Designing an antibody Fv against an Orbaceae acylphosphatase

The target was an acylphosphatase from Orbaceae, a small enzyme of a family that hydrolyses acyl phosphates. The site comprised one side of a helix and the strand running beside it.

Target sequence: MPTIQHSNTHSCIVMHIVGRVQGVGFRFFTYQKAKSLNLSGYVKNLDNGDVEIVACGKINQVEALIEWIKQGGPASANITHYSVKQIQLHEHYTSFNVKY

Starting Fv: VH: QVQLQQSDAELVKPGASVKISCKASGYSFTSSIMHWVKQKPEQGLEWIGYIRPSSGGPKYNEKFKGKATLTADKSSSTAYMQLNSLTSEDSAVYFCKMVEKDYWGQGTTLTVSS VL: DIVMTQSQKFMSTSLGNRVSVTCKASQNVFGFLAWFQQKPGQSPKTLIYSASQRESGVPDRFTGSGSGTDFTLTINNVQSEDLAEYFCQQDLNMPETFGGGTKLEIK

Predicted starting complex, target first:
Amino acid sequence: MPTIQHSNTHSCIVMHIVGRVQGVGFRFFTYQKAKSLNLSGYVKNLDNGDVEIVACGKINQVEALIEWIKQGGPASANITHYSVKQIQLHEHYTSFNVKY
Amino acid sequence: QVQLQQSDAELVKPGASVKISCKASGYSFTSSIMHWVKQKPEQGLEWIGYIRPSSGGPKYNEKFKGKATLTADKSSSTAYMQLNSLTSEDSAVYFCKMVEKDYWGQGTTLTVSS
Amino acid sequence: DIVMTQSQKFMSTSLGNRVSVTCKASQNVFGFLAWFQQKPGQSPKTLIYSASQRESGVPDRFTGSGSGTDFTLTINNVQSEDLAEYFCQQDLNMPETFGGGTKLEIK
Repeated sequence: MPTIQHSNTHSCIVMHIVGRVQGVGFRFFTYQKAKSLNLSGYVKNLDNGDVEIVACGKINQVEALIEWIKQGGPASANITHYSVKQIQLHEHYTSFNVKY
Repeated sequence: QVQLQQSDAELVKPGASVKISCKASGYSFTSSIMHWVKQKPEQGLEWIGYIRPSSGGPKYNEKFKGKATLTADKSSSTAYMQLNSLTSEDSAVYFCKMVEKDYWGQGTTLTVSS
Repeated sequence: DIVMTQSQKFMSTSLGNRVSVTCKASQNVFGFLAWFQQKPGQSPKTLIYSASQRESGVPDRFTGSGSGTDFTLTINNVQSEDLAEYFCQQDLNMPETFGGGTKLEIK
């Protein structure tokens, strides 16, 4: 099964970030971090004050982004809660973008 | 050499409060994260939360919000966990644990007896 | 919350044997999985972090394997000092959660 080998080396996630995470440069620093890890996807402010991150790439690079969030993310932010789920995307991202 | 020394066992009455200490030595207290874990024989291990001493912003397992309060004193390199409104369900061994190096305190046994 | 399940509560073995302790996560935790050893009357000790990375000072007869939802701690050439309880823990999501533990007896 060709898709099994691809899924073993590549994954997509969604992260939901709660706290003082809007208006503090969070999306900019997340964009920089994701680009440095060669991840695709986006970071987006949600209407409720939270942030959503979708990231796709090599599993070890996806895990590095998760670890960065676990360590607090940008110094200017205060993450009080987060969650991570693996997802399947129908849309293929070729770069990492800030969404509005 | 890194050590985490916890305060002695406590015997307390229901409704009281207790403050368990965890004194760190042999490393930079402010460069680490201190976790707290509860252990009961029949219920196993439960993660209570952590505190980053440099920022003082604790994070909690929702189950322990209102029950536990985590603080840190940088000048004494000591982390604290206060447990409020104690009941028999709070009787357990409580551990502090440093994330950056695998060091656990020796544990503090709390007995809540009516 | 992510539920960590260790279906084997007790295991019994003989010196020199190979044993495997299993752990199942209720969702994909990637490699955010650790294994701990707790000997009677002692504090827990990390054996394995990041699913398969041995902590400093841990004998190489302890190995961690698996990813995603199914994880295994394998103890080769079991020694008498391996009498302990073993737990897995995920640290992907808050709250961090532990398995119920597996007690290993040495005959």

All structures and changes in binding were computed, and none was checked by experiment. The prefixes H: and L: mark the binder's heavy and light chains, and unprefixed residues are the target's. Numbering is sequential along each chain. Each trial was made on the baseline, the best design up to that point.

1. The first trial combined L:Asn28Phe and L:Leu92Arg. L:Asn28 had hydrogen-bonded to Gln86, while L:Leu92 lay against Ile66 and Val84 and made a backbone hydrogen bond to Tyr82. The predicted verdict was strongly destabilizing for binding. No reliable pose emerged. A charge between two aliphatic side chains was a plausible cause, though losing the amide beside Gln86 could also have mattered.

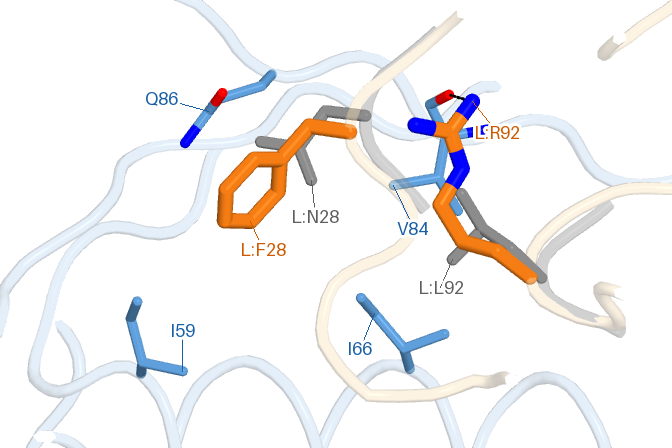
L:Leu92Arg and L:Asn28Phe near Ile66, Val84 and Gln86, with old side chains gray, new ones orange and target residues blue. Only one of the repeated predictions is pictured each time, with dashes for its possible hydrogen bonds; the text goes by what most predictions agree on, which may be fewer bonds.

2. Next came L:Phe30Glu, L:Leu92Pro and L:Asn93Asp. L:Phe30 had covered Ile13, Glu63, Ile66 and Gln86, and L:Leu92 also touched Ile66. L:Asn93 rested on Ser83 and bonded to the Val84 backbone. Carrying these replacements, the modelled complex appeared far less stable than the baseline. Its geometry was uncertain, but a carboxylate near Glu63 and a proline constraining CDR-L3 both looked costly.

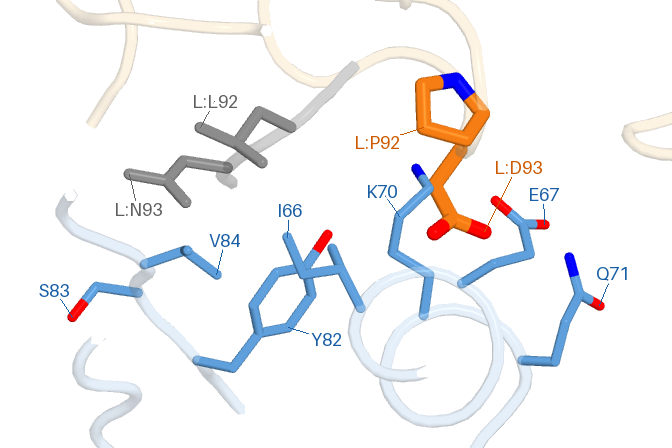
L:Asn93Asp and L:Leu92Pro, superimposed on the baseline pose near Ile66, Tyr82, Ser83 and Val84.

3. This trial made H:Arg52Ile, H:Gly57Val and L:Met94Pro. The arginine had bonded to the Gln71 backbone, the glycine had no regular partner, and the methionine lay across His81 and Tyr82. The variant was predicted to be a much weaker binder than the baseline. Without a trustworthy pose, the loss could not be traced to any one replacement.

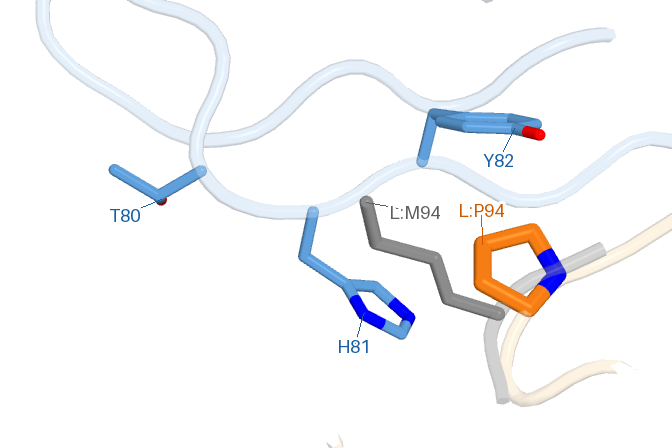
L:Met94Pro, overlaid on the baseline pose beside Thr80, His81 and Tyr82.

4. L:Asn28Asp and L:Phe32Gln both altered CDR-L1, where the asparagine met Gln86 and the ring leaned on Glu63, Ile66 and Lys70. The variant was expected to bind far worse. It could not be placed with confidence, but glutamine probably made a poor substitute for a broad nonpolar face against the helix.

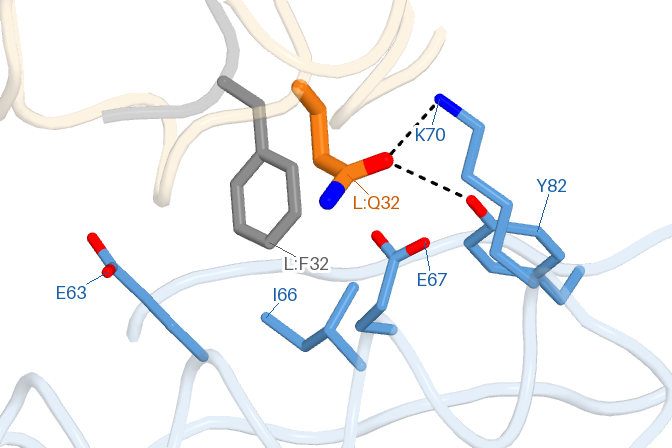
L:Phe32Gln beside Glu63, Ile66, Glu67 and Lys70.

5. L:Phe30Leu, L:Phe32Trp and L:Leu92Met exchanged the hydrophobic side chains around Ile66 for other hydrophobic ones. The change was computed to be strongly destabilizing. No dependable structure resulted, although the outcome suggested that this patch needed particular shapes as well as nonpolar surface.

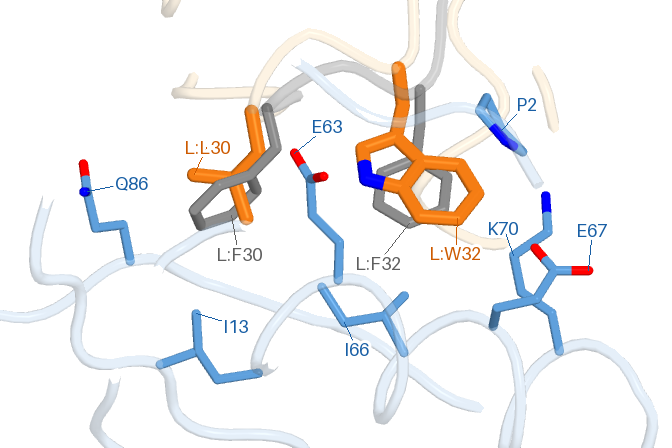
L:Phe32Trp and L:Phe30Leu near Ile13, Glu63, Ile66 and Lys70.

6. L:Asp91Thr and L:Leu92Asp moved an acid one position along CDR-L3. L:Asp91 had held Lys70 through a salt bridge and a backbone hydrogen bond, and L:Leu92 had touched Ile66 and Val84. With this pair, the modelled complex looked far less stable. The pose was unresolved; presumably Lys70 lost its counter-charge while a hydrophobic patch was handed a carboxylate.

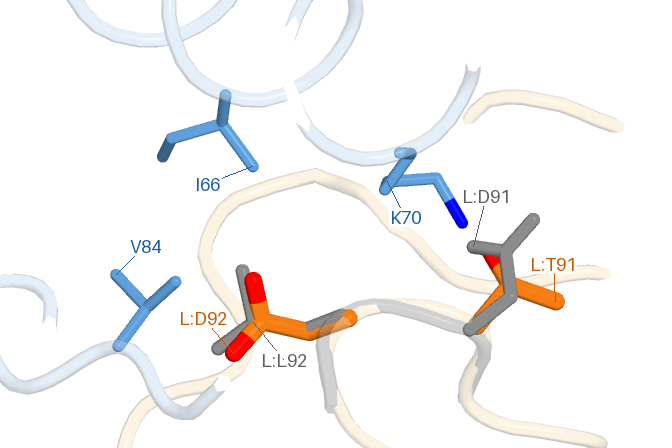
L:Leu92Asp and L:Asp91Thr, placed on the baseline pose with Ile66, Lys70 and Val84.

7. Still on the starting design, this trial made H:Ile33Thr, H:Ser54Arg and H:Glu100Lys. The isoleucine had grazed Gln71, and the others had no persistent contact. The variant was a stronger predicted binder and became the baseline. None of the new residues engaged the target steadily, though H:Arg52 gained a hydrogen bond to the Lys70 backbone. The effect may have been indirect, through loop positioning or added positive charge, but the contacts did not settle it.

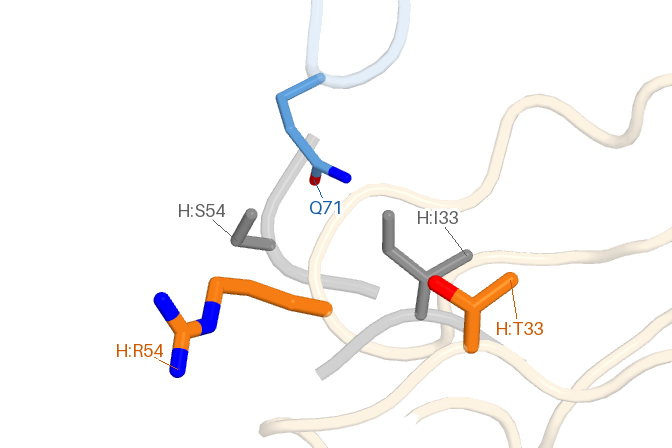
H:Ile33Thr and H:Ser54Arg, shown with Gln71.

8. H:Arg52Met and H:Lys59Arg followed in CDR-H2. H:Arg52 had been bonding to the Lys70 backbone, while H:Lys59 only brushed Ile79 and Thr80. The variant was predicted to bind better, and both replacements were kept. H:Met52 lightly touched Gln71 and Gly72. H:Arg59 hydrogen-bonded to the backbones of Ile69, Lys70 and Ile79 and lay against Ile79 and Thr80. Lys70 also gained a salt bridge from L:Glu96 and a bond to its backbone from H:Tyr50, while L:Gln27 lost its bond to the Val84 backbone. A guanidinium can span several carbonyls more readily than a lysine amine, which may explain the gain, although the two replacements were not separated.

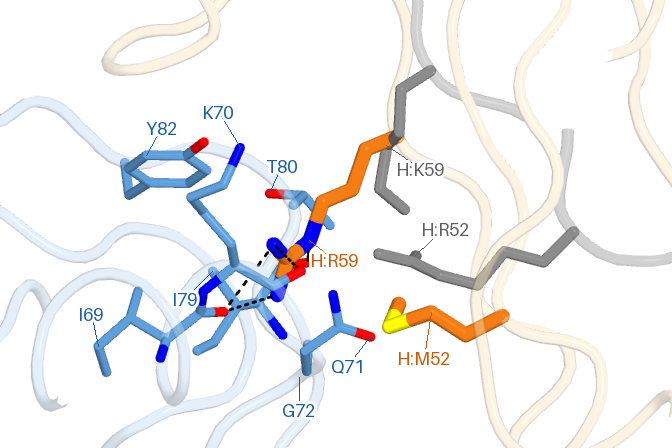
H:Lys59Arg and H:Arg52Met near Ile69, Lys70, Gln71 and Ile79.

9. The replacements were H:Arg59Tyr, H:Val99Lys and L:Phe30Leu. The arginine had linked helix and strand backbones, the valine had no lasting contact, and the phenylalanine met Ile13, Glu63 and Gln86. The predicted verdict was destabilizing. In a shifted pose, H:Tyr59 rested on His81 without the backbone bonds, L:Leu30 touched only Glu63, and H:Lys99 sat near Lys70. H:Tyr50 also let go of Lys70, and L:Asn93 of Ser83. Lost hydrogen bonds and repulsion between the lysines were the likely costs.

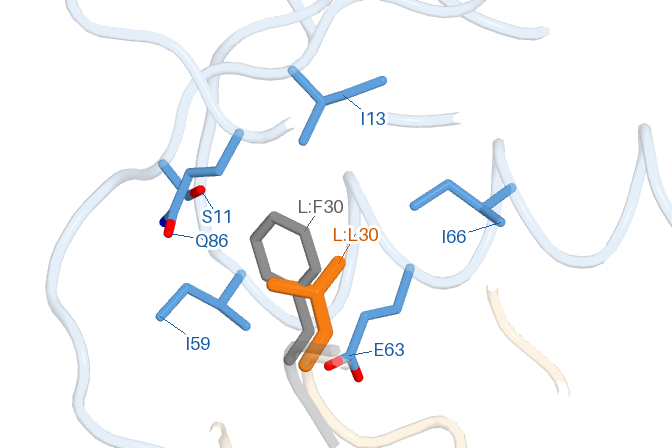
L:Phe30Leu among Ile13, Glu63, Ile66 and Gln86.

10. L:Leu92Phe and L:Asn93Trp put aromatic rings where leucine had met Ile66 and Val84, and asparagine had met Ser83 and the Val84 backbone. Carrying both, the computed complex appeared far less stable than the baseline. No convincing pose was found; the rings may have been too bulky for CDR-L3 to lie along the strand.

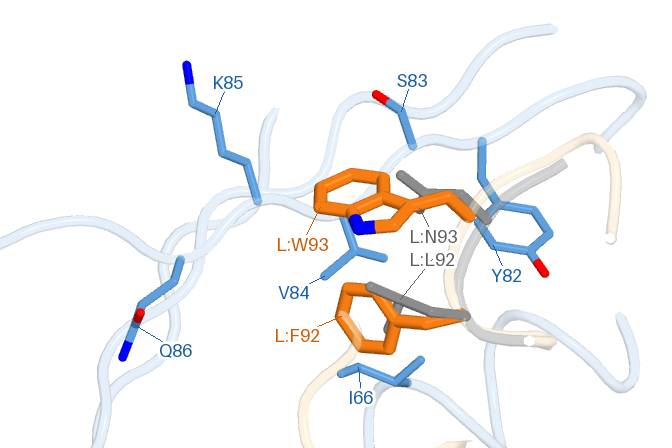
L:Leu92Phe and L:Asn93Trp, superimposed on the baseline pose near Ile66, Ser83 and Val84.

11. This trial joined H:Gly57Leu, L:Phe30Leu and L:Glu55Gln. The glycine had scarcely reached Asn78, the phenylalanine lay on Ile13, Glu63 and Gln86, and the glutamate had no steady partner. The variant was predicted to be a stronger binder, and all three were carried forward. H:Leu57 now packed against Asn78, L:Leu30 kept Glu63 and Gln86, and L:Gln55 stayed unengaged. The backbone bond from L:Leu92 to Tyr82 was lost. The added packing at Asn78 plausibly helped, but the credit belonged to the set.

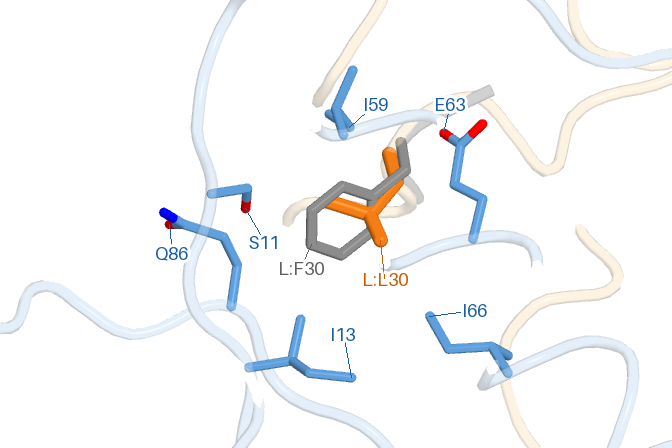
L:Phe30Leu with Ile13, Glu63, Ile66 and Gln86.

12. H:Arg59Tyr was paired with L:Leu92Met. Besides its backbone bonds, the arginine had touched Ile79 and Tyr82, and the leucine spanned Ile66 and Val84. The variant was expected to bind far worse. H:Tyr59 merely leaned on Thr80 and His81, L:Met92 kept only Val84, and the salt bridge from L:Glu96 to Lys70 disappeared. Both chains seemed to have loosened their hold on the helix.

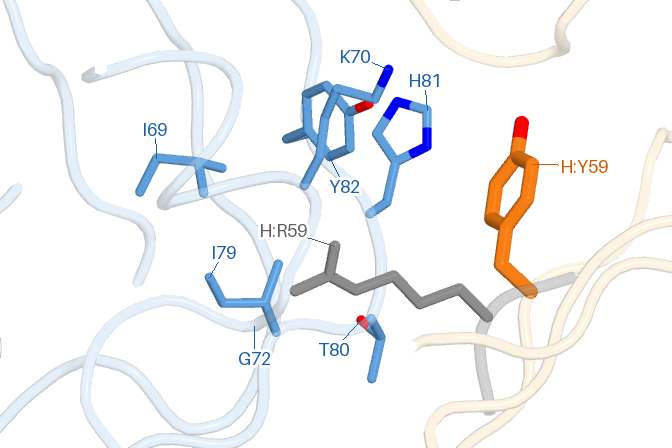
H:Arg59Tyr near Ile69, Lys70, Ile79, Thr80 and His81.

13. H:Ser55Asn and L:Met94Pro replaced a serine with no regular contact and the methionine lying on His81 and Tyr82. The change was computed to be destabilizing. H:Asn55 bonded to Asn78, but L:Pro94 reached only Tyr82 and the pose moved. The heavy chain gained contacts at Gln71 and Gly72, while H:Tyr50 and H:Arg59 lost their bonds to the helix backbone. The new contacts apparently did not repay those losses.

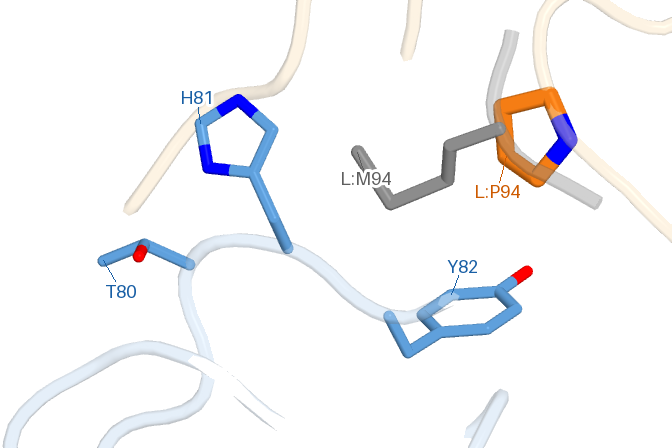
L:Met94Pro beside Thr80, His81 and Tyr82.

14. Here H:Arg59Lys and H:Val99Ser accompanied L:Met94Pro. The arginine had bonded to Ile69, Lys70 and Ile79, the valine was unengaged, and the methionine covered His81 and Tyr82. With these replacements, the modelled complex appeared less stable. The pose shifted, H:Lys59 turned to His81, H:Ser99 found no partner, and L:Pro94 touched only Tyr82. H:Met52 settled on Gly72 and L:Leu92 regained its Tyr82 bond, but H:Tyr50 released Lys70. Losing the heavy chain's bonds to the target backbone again seemed the likely cost.

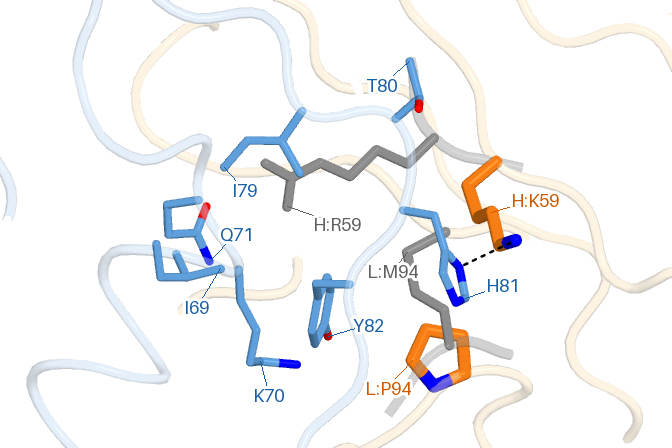
H:Arg59Lys and L:Met94Pro near Ile69, Lys70, Ile79, His81 and Tyr82.

15. H:Met52Asn and L:Gly31Ser changed a methionine resting on Gln71 and a glycine whose backbone bonded to Glu63. The variant was predicted to be a weaker binder than the baseline. L:Ser31 kept that bond and added a side-chain bond to Glu63, while H:Asn52 only skimmed Gln71. A new hydrogen bond must pay for displacing water, and this one may not have offset the reduced packing.

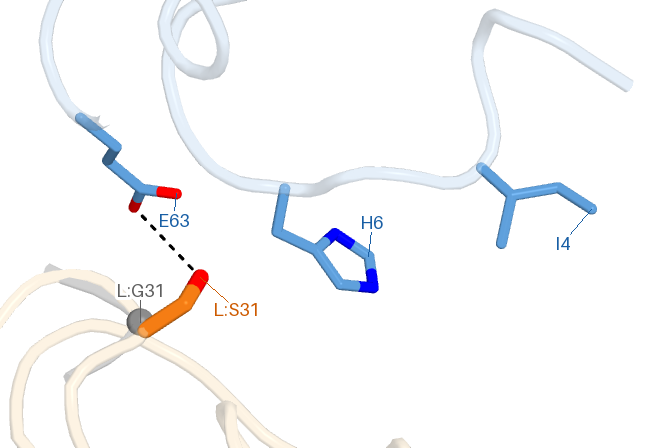
L:Gly31Ser with Ile4, His6 and Glu63.

16. L:Leu33Val, at a position with no steady contact, was combined with L:Met94Pro, over His81 and Tyr82. The variant was expected to bind worse. L:Val33 remained unengaged, L:Pro94 lost His81, and the pose moved. H:Arg59 traded its bonds to Ile69 and Lys70 for His81, and H:Tyr50 lost Lys70. The resemblance to trials 13 and 14 implicated the proline, although it was never tested alone.

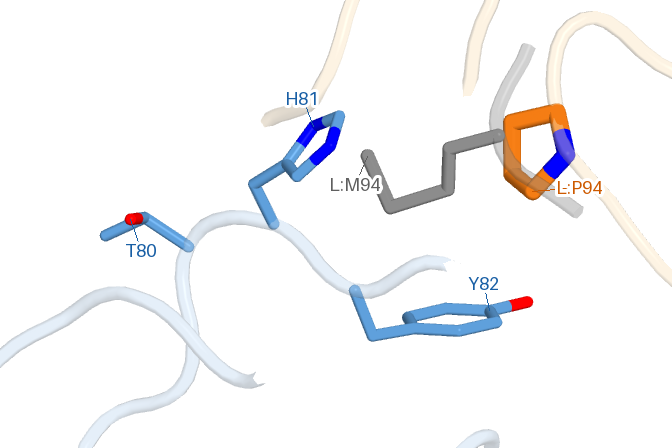
L:Met94Pro shown with Thr80, His81 and Tyr82.

The best design was that of trial 11, predicted to bind far better than the start. It carried H:Ile33Thr, H:Arg52Met, H:Ser54Arg, H:Gly57Leu, H:Lys59Arg, H:Glu100Lys, L:Phe30Leu and L:Glu55Gln, and its interface was modelled with confidence.

Final Fv: VH: QVQLQQSDAELVKPGASVKISCKASGYSFTSSTMHWVKQKPEQGLEWIGYIMPRSGLPRYNEKFKGKATLTADKSSSTAYMQLNSLTSEDSAVYFCKMVKKDYWGQGTTLTVSS VL: DIVMTQSQKFMSTSLGNRVSVTCKASQNVLGFLAWFQQKPGQSPKTLIYSASQRQSGVPDRFTGSGSGTDFTLTINNVQSEDLAEYFCQQDLNMPETFGGGTKLEIK

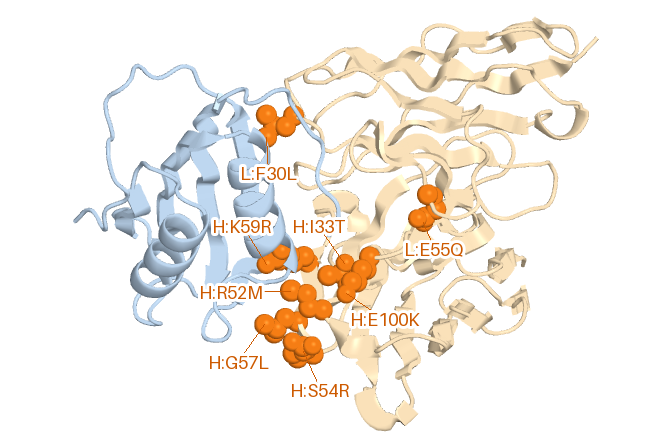
The final complex, with the target pale blue, the binder pale orange and side chains that differ from the start as orange spheres.

The predictions favored a binder that held helix and strand together. Lys70 was the focus, with the acids L:Asp91 and L:Glu96 pairing with its charge, L:Phe32 packed against it and H:Tyr50 bonded to its backbone. Arginine suited H:59, where it reached the backbones of Ile69, Lys70 and Ile79 as neither lysine nor tyrosine did. Nonpolar side chains supplied much of the rest: L:Leu92 on Ile66 and Val84, L:Met94 on His81 and Tyr82, H:Met52 on Gln71 and H:Leu57 on Asn78. L:Gly31 and L:Asn93 added hydrogen bonds to Glu63 and Val84, and L:30 accommodated leucine as well as phenylalanine.

Because replacements always came in groups, the cautions were inferences. The predictions argued against replacing L:Leu92, since every such variant fared far worse, and against proline at L:94, altering L:Phe32 or L:Asp91, and placing a positive charge beside the Lys70 side chain. They favored preserving the bonds to the helix backbone over collecting new hydrogen bonds at the rim.